# Reading an antibody interface on an inorganic diphosphatase

An isoleucine in a loop of the target sits where both chains of our starting antibody meet: the heavy chain hydrogen-bonds to its backbone while the light chain presses against it. The target is an inorganic diphosphatase from Eubacteriales, and the binder is an antibody Fv.

Target sequence: MSNERVIDACRLYCEENNLLHEYSVFLEQEEALQTGKQYLGKVINVTVDRPLGSHHPKHSDIVYPVNYGYCDEVFAADGEPQDVYILGIYEPISVFKGRVIAVIRRFDDVENKWVVCPDEYIFTKEEIAEATEFQERYFKTEILMQGDF

Starting design: VH: EVQLQESGPSLVKPSQTLSLTCSVTGDSVTIGSWSWIRKFPGNKLEYMGYISQFGSTYYHPSLKSRISITRDTSKNQYYLQLNSVTTEDTATYYCASNNIGVWGAGTTVTVSS VL: DIVLTQSPATLSVTPGDSVSLSCRASQSVSSNLHWYQQKSHESPRLLIKYASESLSGIPSRFSGSGSGTDFTLSINSVETEDFGMYFCQQTYTSPFTFGGGTKLEIK

A model of the two together, with the target as the first chain:
């Protein structure tokens, strides 16, 4: 069977089984994950909209233990700017320029999260997991660092 | 500029508790993670454990029954306590920052009768 | 526990030589491998983080490569101040472990 016929059969299977939406979401998630892989080790600009110490907008009993924001030059699978945790800054801030050290893949959500820190810092998966657990504990996740791909 | 300095006894008797202090300057012990590492005779290094910025502790499994890492934020210090020592615990003990890779100068502890 | 095996145990060289130090992990540590230098009577100094990432204040003659299980620290044109011990460390899986070290000494 030629590669063209295999590709056509897979597309037709999704059409016949009402799975084209799921296939499209899968492709977008894979593209977003590959974008995260390309950014590992690179320095990005982050806008902080949930400063350290601020309250979660929907669950006011939750306080952000780290600065959290977004990079508006990169979009997540849901079409929103890429959300980013900032580690290694221990005061509330409004902007940050830092190195991408991890991608947090969520298996039970459409988006992933990135982790940045000051360029000179080292963080382990355990430290990243602890710092982000306040929000990530509600999802099935995997922390991916450079070389995990 | 972060600096770390170990202090404590150089000689401890078997079955006693080894207690070491790390004094930190240039950063607060409440920010980042702080570790203890030891170097045995023969240059073998062992990562003993750390205390996280949130106060959680992580210990090497072989030491878990007898190790304690704590901190005192008012003194900007963190501590190693190792119970029931033997001659096998003779080593140079270092405190270190997990996040920036800076170590103290080390303190040599001999466990002997 | 992940075992890190460094080779050679001792490397005797003349200043100006270029050298490579090996660190092999018993299972993948991804790129979560760091290199330290320790000279006699000194604190260990971090040279390379995350297998290949440079650090401010470290001479450019030091470089790292590898991922997964096989890692190399390269020193281009060894200088007299480079003699001492070199350790690799993995921080991928607890417990974190160090290699046995390579002693770089003058020939």
């Amino acid at each position: 069977m030629s590669n063209e016929r295999v590709i056509d059969a897979c597309r037709l299977y999704c059409e016949e089984n009402n799975l084209l939406h799921e296939y499209s979401v899968f492709l977008e998630q894979e593209e977003a994950l590959q974008t995260g892989k390309q950014y590992l080790g690179k320095v990005i600009n982050v806008t902080v909209d949930r400063p350290l110490g601020s309250h979660h907008p929907k669950h006011s009993d939750i306080v952000y233990p780290v600065n959290y924001g977004y990079c508006d030059e990169v979009f997540a699978a849901d079409g929103e700017p890429q959300d980013v945790y900032i580690l290694g800054i221990y005061e509330p801030i409004s902007v940050f320029k830092g190195r991408v050290i991890a991608v947090i893949r969520r298996f039970d959500d459409v988006e992933n999260k990135w982790v940045v820190c000051p360029d000179e810092y080292i963080f382990t998966k355990e430290e990243i997991a602890e710092a982000t657990e306040f929000q990530e504990r509600y999802f099935k996740t995997e922390i991916l660092m450079q070389g995990d791909f | 500029e972060v600096q770390l300095q170990e202090s404590g006894p150089s000689l401890v008797k078997p079955s006693q508790t080894l207690s070491l202090t790390c004094s930190v300057t240039g950063d607060s012990v409440t920010i980042g993670s702080w570790s203890w590492i030891r170097k045995f005779p023969g240059n073998k290094l062992e990562y003993m454990g750390y205390i996280s910025q949130f106060g959680s502790t992580y210990y090497h499994p072989s030491l878990k029954s007898r190790i304690s890492i704590t901190r005192d934020t008012s003194k900007n210090q963190y501590y190693l306590q190792l119970n029931s020592v033997t001659t096998e615990d003779t080593a140079t003990y270092y405190c270190a920052s997990n996040n920036i890779g800076v170590w103290g100068a080390g303190t040599t502890v001999t466990v002997s009768s | 526990d992940i075992v890190l095996t460094q080779s050679p145990a001792t490397l005797s060289v003349t200043p100006g030589d270029s050298v490579s130090l090996s660190c092999r992990a018993s299972q993948s540590v991804s790129s979560n491998l760091h290199w330290y230098q320790q000279k006699s009577h000194e604190s260990p100094r971090l040279l390379i983080k995350y297998a290949s990432e440079s650090l401010s204040g470290i001479p450019s003659r030091f470089s790292g490569s590898g991922s997964g299980t096989d890692f190399t620290l390269s020193i281009n044109s060894v200088e007299t101040e480079d003699f001492g011990m070199y350790f690799c460390q993995q921080t991928y899986t607890s417990p974190f472990t160090f290699g046995g070290g390579t002693k770089l000494e003058i020939k």

Plausible as they may seem, all the structures and binding effects here are computed, never measured. Numbering runs sequentially along each chain. Binder residues are called heavy or light, and all others belong to the target.

That isoleucine is Ile122. The site also takes in Tyr90, Arg99, a helical stretch bearing Glu126, Glu127 and Glu130, and a loop from Met145 to Asp148. Each round modifies the best design so far, the incumbent, and is compared with it.

## Glutamine at light 32, methionine at light 55

We begin with glutamine in place of light Asn32 in CDR-L1 and methionine in place of light Leu55 in CDR-L2. The old residues only graze Met145 and Glu120, respectively. What comes of changing such marginal contacts?

The variant is expected to be a stronger binder and becomes the incumbent. Light Gln32 lies against Met145 and hydrogen-bonds to the Gln146 backbone, while light Met55 still hardly reaches Glu120. Heavy Tyr58 also picks up Glu126 and Glu130. Glutamine's extra reach is a plausible cause, though neither substitution is tested alone.

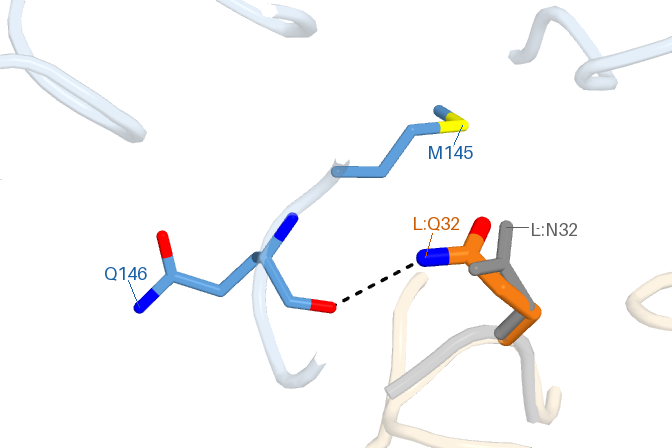
Glutamine in place of light Asn32, beside Met145 and Gln146, with the old side chain gray, the new one orange and target residues blue. Each close-up shows one of several predicted models, with close polar atoms joined by dashes; only those that persist from model to model count as bonds in the text.

## Glutamine at light 53

Light Glu53, in CDR-L2, forms a salt bridge with Arg99. What happens with glutamine in place of it, similar in shape but uncharged?

Predicted binding is about the same, and the incumbent stays. Glutamine scarcely meets Arg99, and heavy Tyr58 loses its bond to Glu130. Perhaps the salt bridge earns little more than it costs to pull water off its charges.

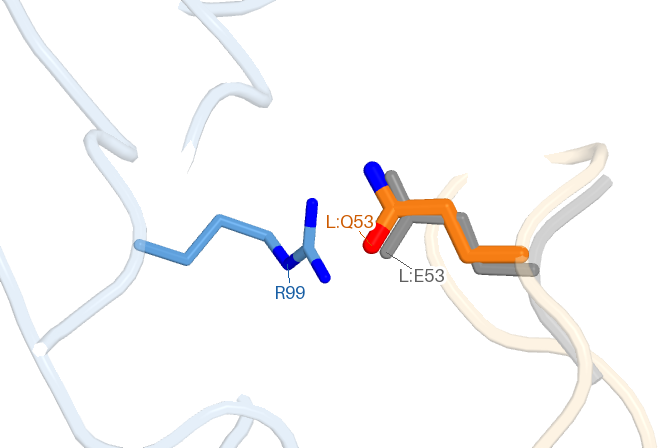
Glutamine in place of light Glu53, shown with Arg99.

## Proline at heavy 99, tyrosine at light 32

Heavy Asn99, in CDR-H3, bonds to the Ile122 backbone through both its main chain and its side chain, rests on Phe123 and bonds to Glu127. Light Gln32 holds Met145 and Gln146. How does the design fare with proline in place of heavy Asn99 and tyrosine in place of light Gln32?

It is expected to be a far weaker binder and is dropped. No reliable bound arrangement emerges, so there are no new contacts to read. Proline's rigidity or tyrosine's bulk could be responsible.

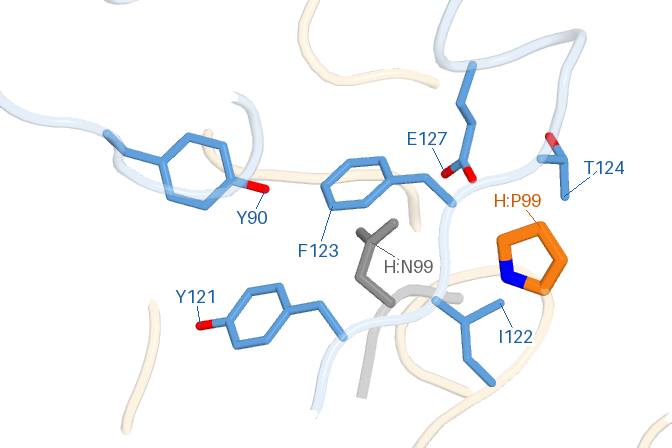
Proline in place of heavy Asn99, superimposed on the earlier design's pose, with Tyr90, Tyr121 to Thr124 and Glu127.

## Tyrosine at heavy 98

Heavy Asn98, also in CDR-H3, merely brushes Ile122 and Glu127. What would tyrosine in place of it do?

A far weaker binder is expected, so asparagine stays. The tyrosine contacts Thr124 and Glu127 and hydrogen-bonds to the latter, but heavy Tyr50 loses Glu126 and Glu127, and heavy Tyr58 loses Glu126. The ring probably makes room for itself at the expense of its neighbours' grip on the helix.

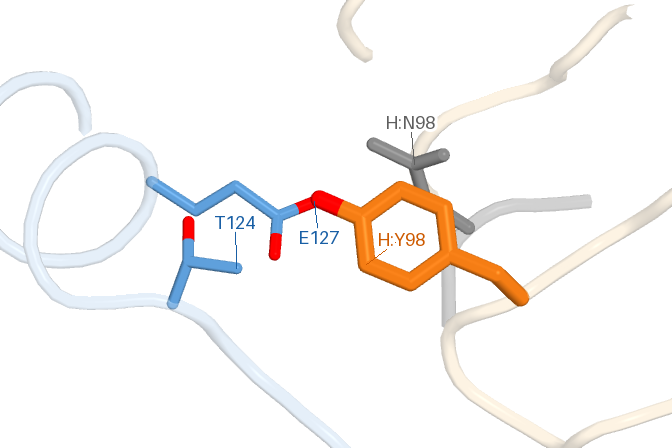
Tyrosine in place of heavy Asn98, with Thr124 and Glu127.

## Asparagine at heavy 31

Heavy Ile31, in CDR-H1, leans on Tyr90. How does asparagine in place of this hydrophobic residue compare?

This design is expected to be a stronger binder, and it takes over as incumbent. Asparagine also leans on Tyr90, while bonds from heavy Tyr58 to Glu130 and light Tyr92 to Asp148 disappear. The contacts do not explain the gain; the spot may be exposed enough to disfavor a greasy side chain.

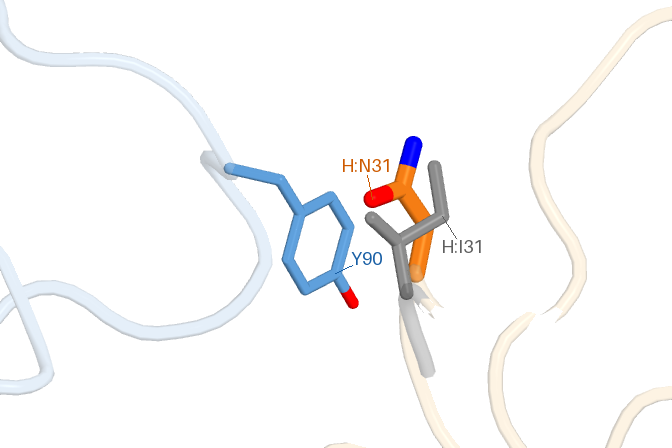
Asparagine in place of heavy Ile31, next to Tyr90.

## Isoleucine at heavy 31, proline at heavy 99

Now take isoleucine in place of heavy Asn31, which touches Tyr90, and proline in place of heavy Asn99, which touches Ile122, Phe123 and Glu127. Where does this pair land?

It is expected to be a far weaker binder, and the incumbent holds. Isoleucine keeps Tyr90. Proline meets Tyr121 and Phe123 and retains the main-chain bond to Ile122, but asparagine's side-chain bonds vanish, as does light Ser30's bond to Gly147. Restoring isoleucine undoes a known predicted gain, and proline probably adds a cost by constraining the loop.

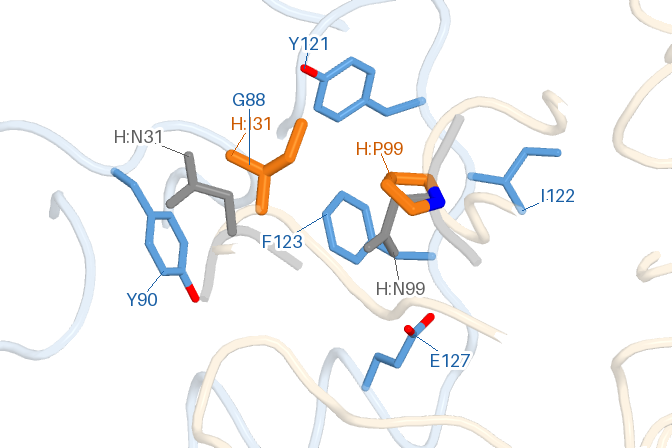
Proline in place of heavy Asn99 and isoleucine in place of heavy Asn31, with Gly88, Tyr90, Tyr121 to Phe123 and Glu127.

## Isoleucine at heavy 31, alanine at light 31

This round pairs isoleucine in place of heavy Asn31, on Tyr90, with alanine in place of light Ser31, a CDR-L1 residue that by now only skims Gln146 and Gly147. What is the net effect?

We expect a weaker binder and keep neither substitution. Alanine settles against Gln146 with a backbone-to-backbone bond, and light Tyr50 reaches Arg99. Isoleucine still touches Tyr90, but heavy Gly32 loses its backbone bond there. Given the earlier comparison at heavy 31, isoleucine is the likelier cause.

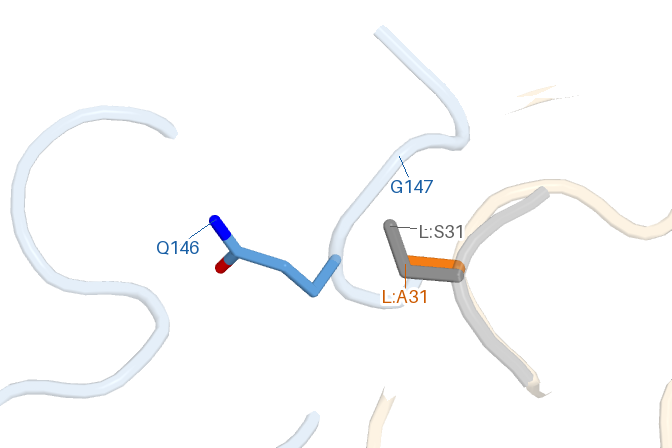
Alanine in place of light Ser31, with Gln146 and Gly147.

## Serine at heavy 31, histidine at heavy 99

Consider serine in place of heavy Asn31, against Tyr90, and histidine in place of heavy Asn99, against Ile122, Phe123 and Glu127. Can other polar residues do these jobs?

The pair is expected to make a weaker binder and is set aside. Serine keeps Tyr90. Histidine contacts Tyr121 and preserves the main-chain bond to Ile122, but gives up asparagine's other interactions. Light Ser56 also lets go of Glu120, and light Thr91 of Thr124. This round cannot apportion the loss.

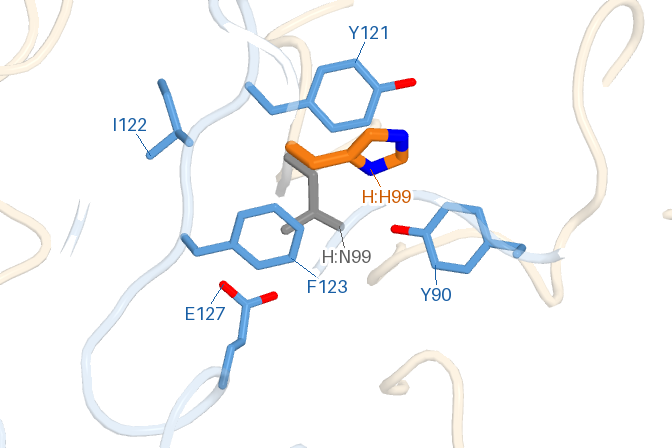
Histidine in place of heavy Asn99, with Tyr90, Tyr121 to Phe123 and Glu127.

## Histidine at heavy 99

What about histidine in place of heavy Asn99 alone, at the same contacts with Ile122, Phe123 and Glu127?

Expected binding is essentially unchanged, so the incumbent remains. Histidine lies against Tyr121 and Phe123 and keeps the main-chain bond, while heavy Tyr58 gains contact with Glu130. Ring packing may compensate for the missing side-chain bonds. The previous loss therefore points to heavy Ser31, at least in combination with this histidine.

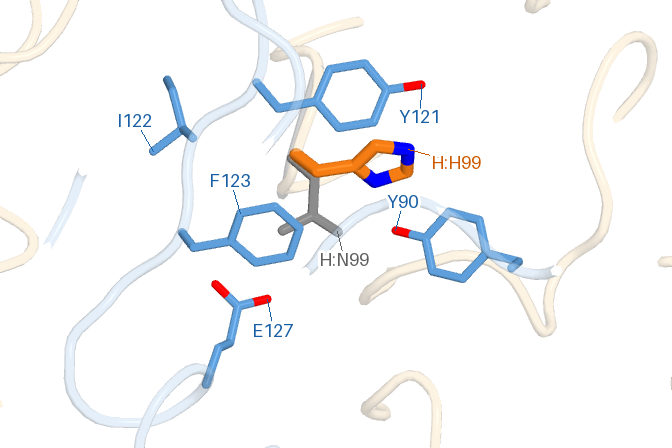
Histidine in place of heavy Asn99 as a single substitution, with Tyr90, Tyr121 to Phe123 and Glu127.

## Histidine at heavy 31

Heavy Asn31 rests on Tyr90. Does histidine in place of it change matters?

The two are expected to bind about equally, and asparagine is retained. Histidine touches the same tyrosine, with no changes elsewhere. The position seems to accept polar side chains larger than serine.

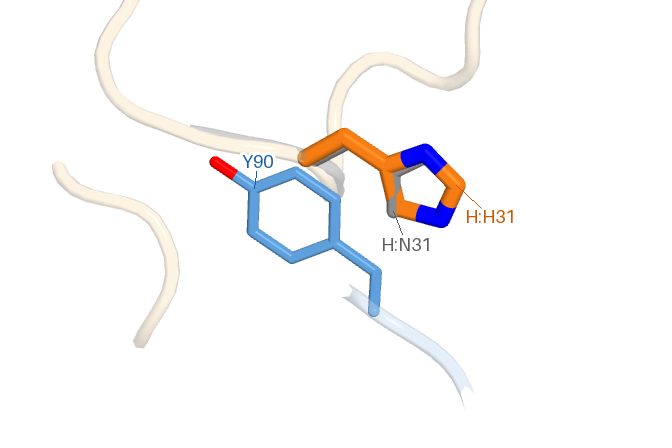
Histidine in place of heavy Asn31, beside Tyr90.

## Tyrosine at heavy 52

Heavy Ser52, in CDR-H2, hydrogen-bonds to Glu130. What follows from tyrosine in place of it, with its hydroxyl on a much longer arm?

The expectation is a weaker binder, leaving the incumbent in place. Tyrosine lies across Glu127 and Glu130 and bonds to the Glu127 backbone, but the bond to Glu130 is gone. Elsewhere, heavy Asn99 gains Tyr121, light Tyr50 gains Arg99 and light Thr91 loses Thr124. A carboxylate is probably better served by a close hydroxyl than by a covering ring.

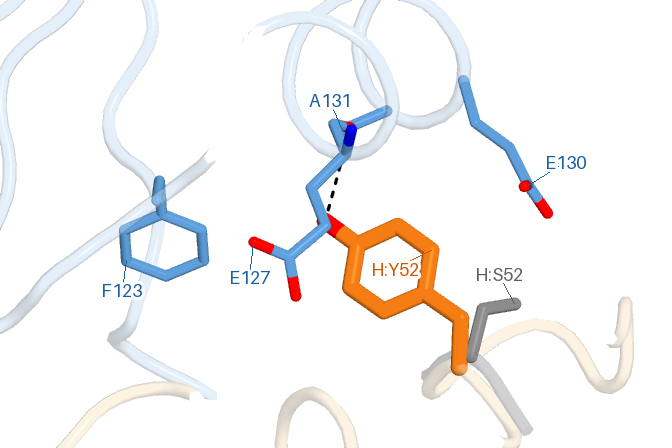
Tyrosine in place of heavy Ser52, with Phe123, Glu127, Glu130 and Ala131.

## Aspartate at heavy 33, histidine at light 50

Heavy Ser33, in CDR-H1, bonds to Glu127. Light Tyr50, in CDR-L2, covers Ile122 and Met145 and bonds to the Phe123 backbone. Suppose we put aspartate in place of the serine and histidine in place of the tyrosine?

The result is expected to be a far weaker binder and is discarded. No dependable complex is predicted. Aspartate could repel Glu127, and the shorter histidine could leave the hydrophobic patch uncovered, but we cannot separate these effects.

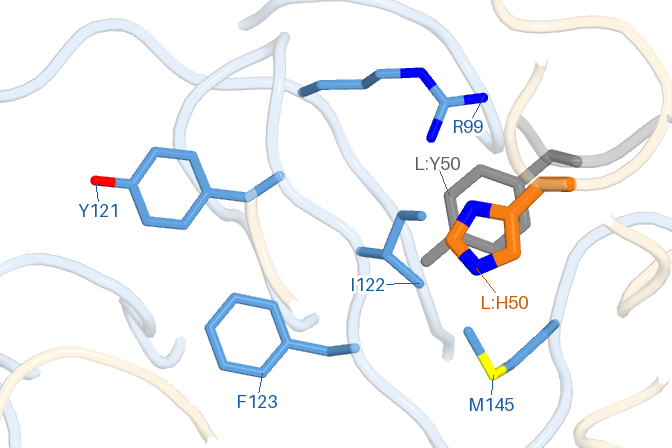
Histidine in place of light Tyr50, superimposed on the earlier design's pose, with Arg99, Tyr121 to Phe123 and Met145.

## Glycine at light 56

Light Ser56, in CDR-L2, bonds through its backbone to Glu120. How much does glycine in place of it matter?

No appreciable change in binding is expected, and serine stays. Glycine makes the same bond, which suggests that the side chain contributes little.

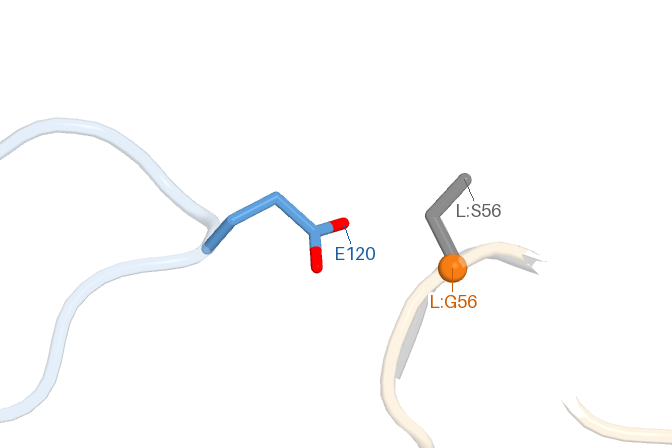
Glycine in place of light Ser56, with Glu120.

## Arginine at heavy 31, alanine at light 31

Here we have arginine in place of heavy Asn31, on Tyr90, and alanine in place of light Ser31, at the fringe of Gln146 and Gly147. Which way does this combination go?

It is expected to bind about as well as the incumbent, which stands. Arginine touches Tyr90, alanine again contacts and bonds to Gln146, and heavy Tyr58 engages Glu130. Both substitutions seem tolerated, though opposing effects could cancel.

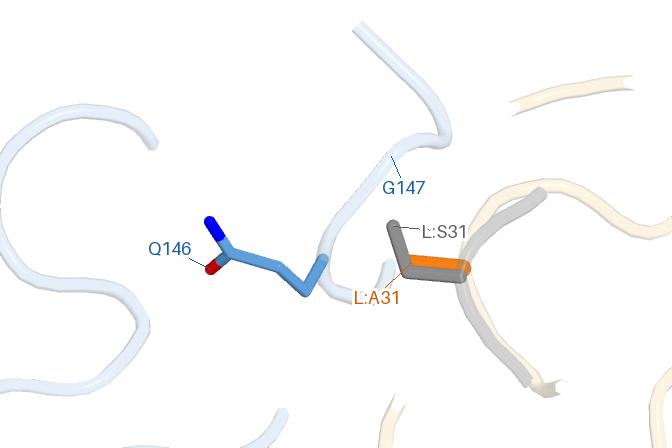
Alanine in place of light Ser31, from the variant with heavy Arg31, with Gln146 and Gly147.

## What this target wants from a binder

The best design carries heavy Asn31, light Gln32 and light Met55. Its modelled interface is confident, and it is expected to be a far stronger binder than the starting design.

Final design: VH: EVQLQESGPSLVKPSQTLSLTCSVTGDSVTNGSWSWIRKFPGNKLEYMGYISQFGSTYYHPSLKSRISITRDTSKNQYYLQLNSVTTEDTATYYCASNNIGVWGAGTTVTVSS VL: DIVLTQSPATLSVTPGDSVSLSCRASQSVSSQLHWYQQKSHESPRLLIKYASESMSGIPSRFSGSGSGTDFTLSINSVETEDFGMYFCQQTYTSPFTFGGGTKLEIK

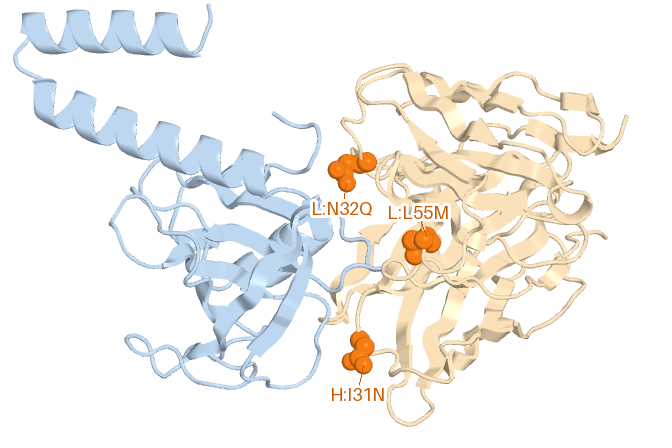
The whole final complex, target pale blue and binder pale orange, with side chains that differ from the start as orange spheres.

Around Ile122, the predictions favor asparagine or histidine at heavy 99, bonded through the main chain, with light Tyr50 covering Ile122 and Met145. Against Tyr90 they favor a polar residue larger than serine at heavy 31. Light Gln32 reaches Met145 and the Gln146 backbone, although its predicted benefit is inseparable from light Met55. The charge at light 53 and the side chain at light 56 appear dispensable.

The acidic helix is modelled as held by neutral hydroxyls from heavy Ser33, Tyr50, Ser52 and Ser56 and light Ser94. The predictions argue against tyrosine at heavy 52 or 98, despite the contacts it adds, and against isoleucine at heavy 31. On evidence from paired substitutions only, they also counsel avoiding serine at heavy 31, proline at heavy 99 and an acidic residue facing Glu127.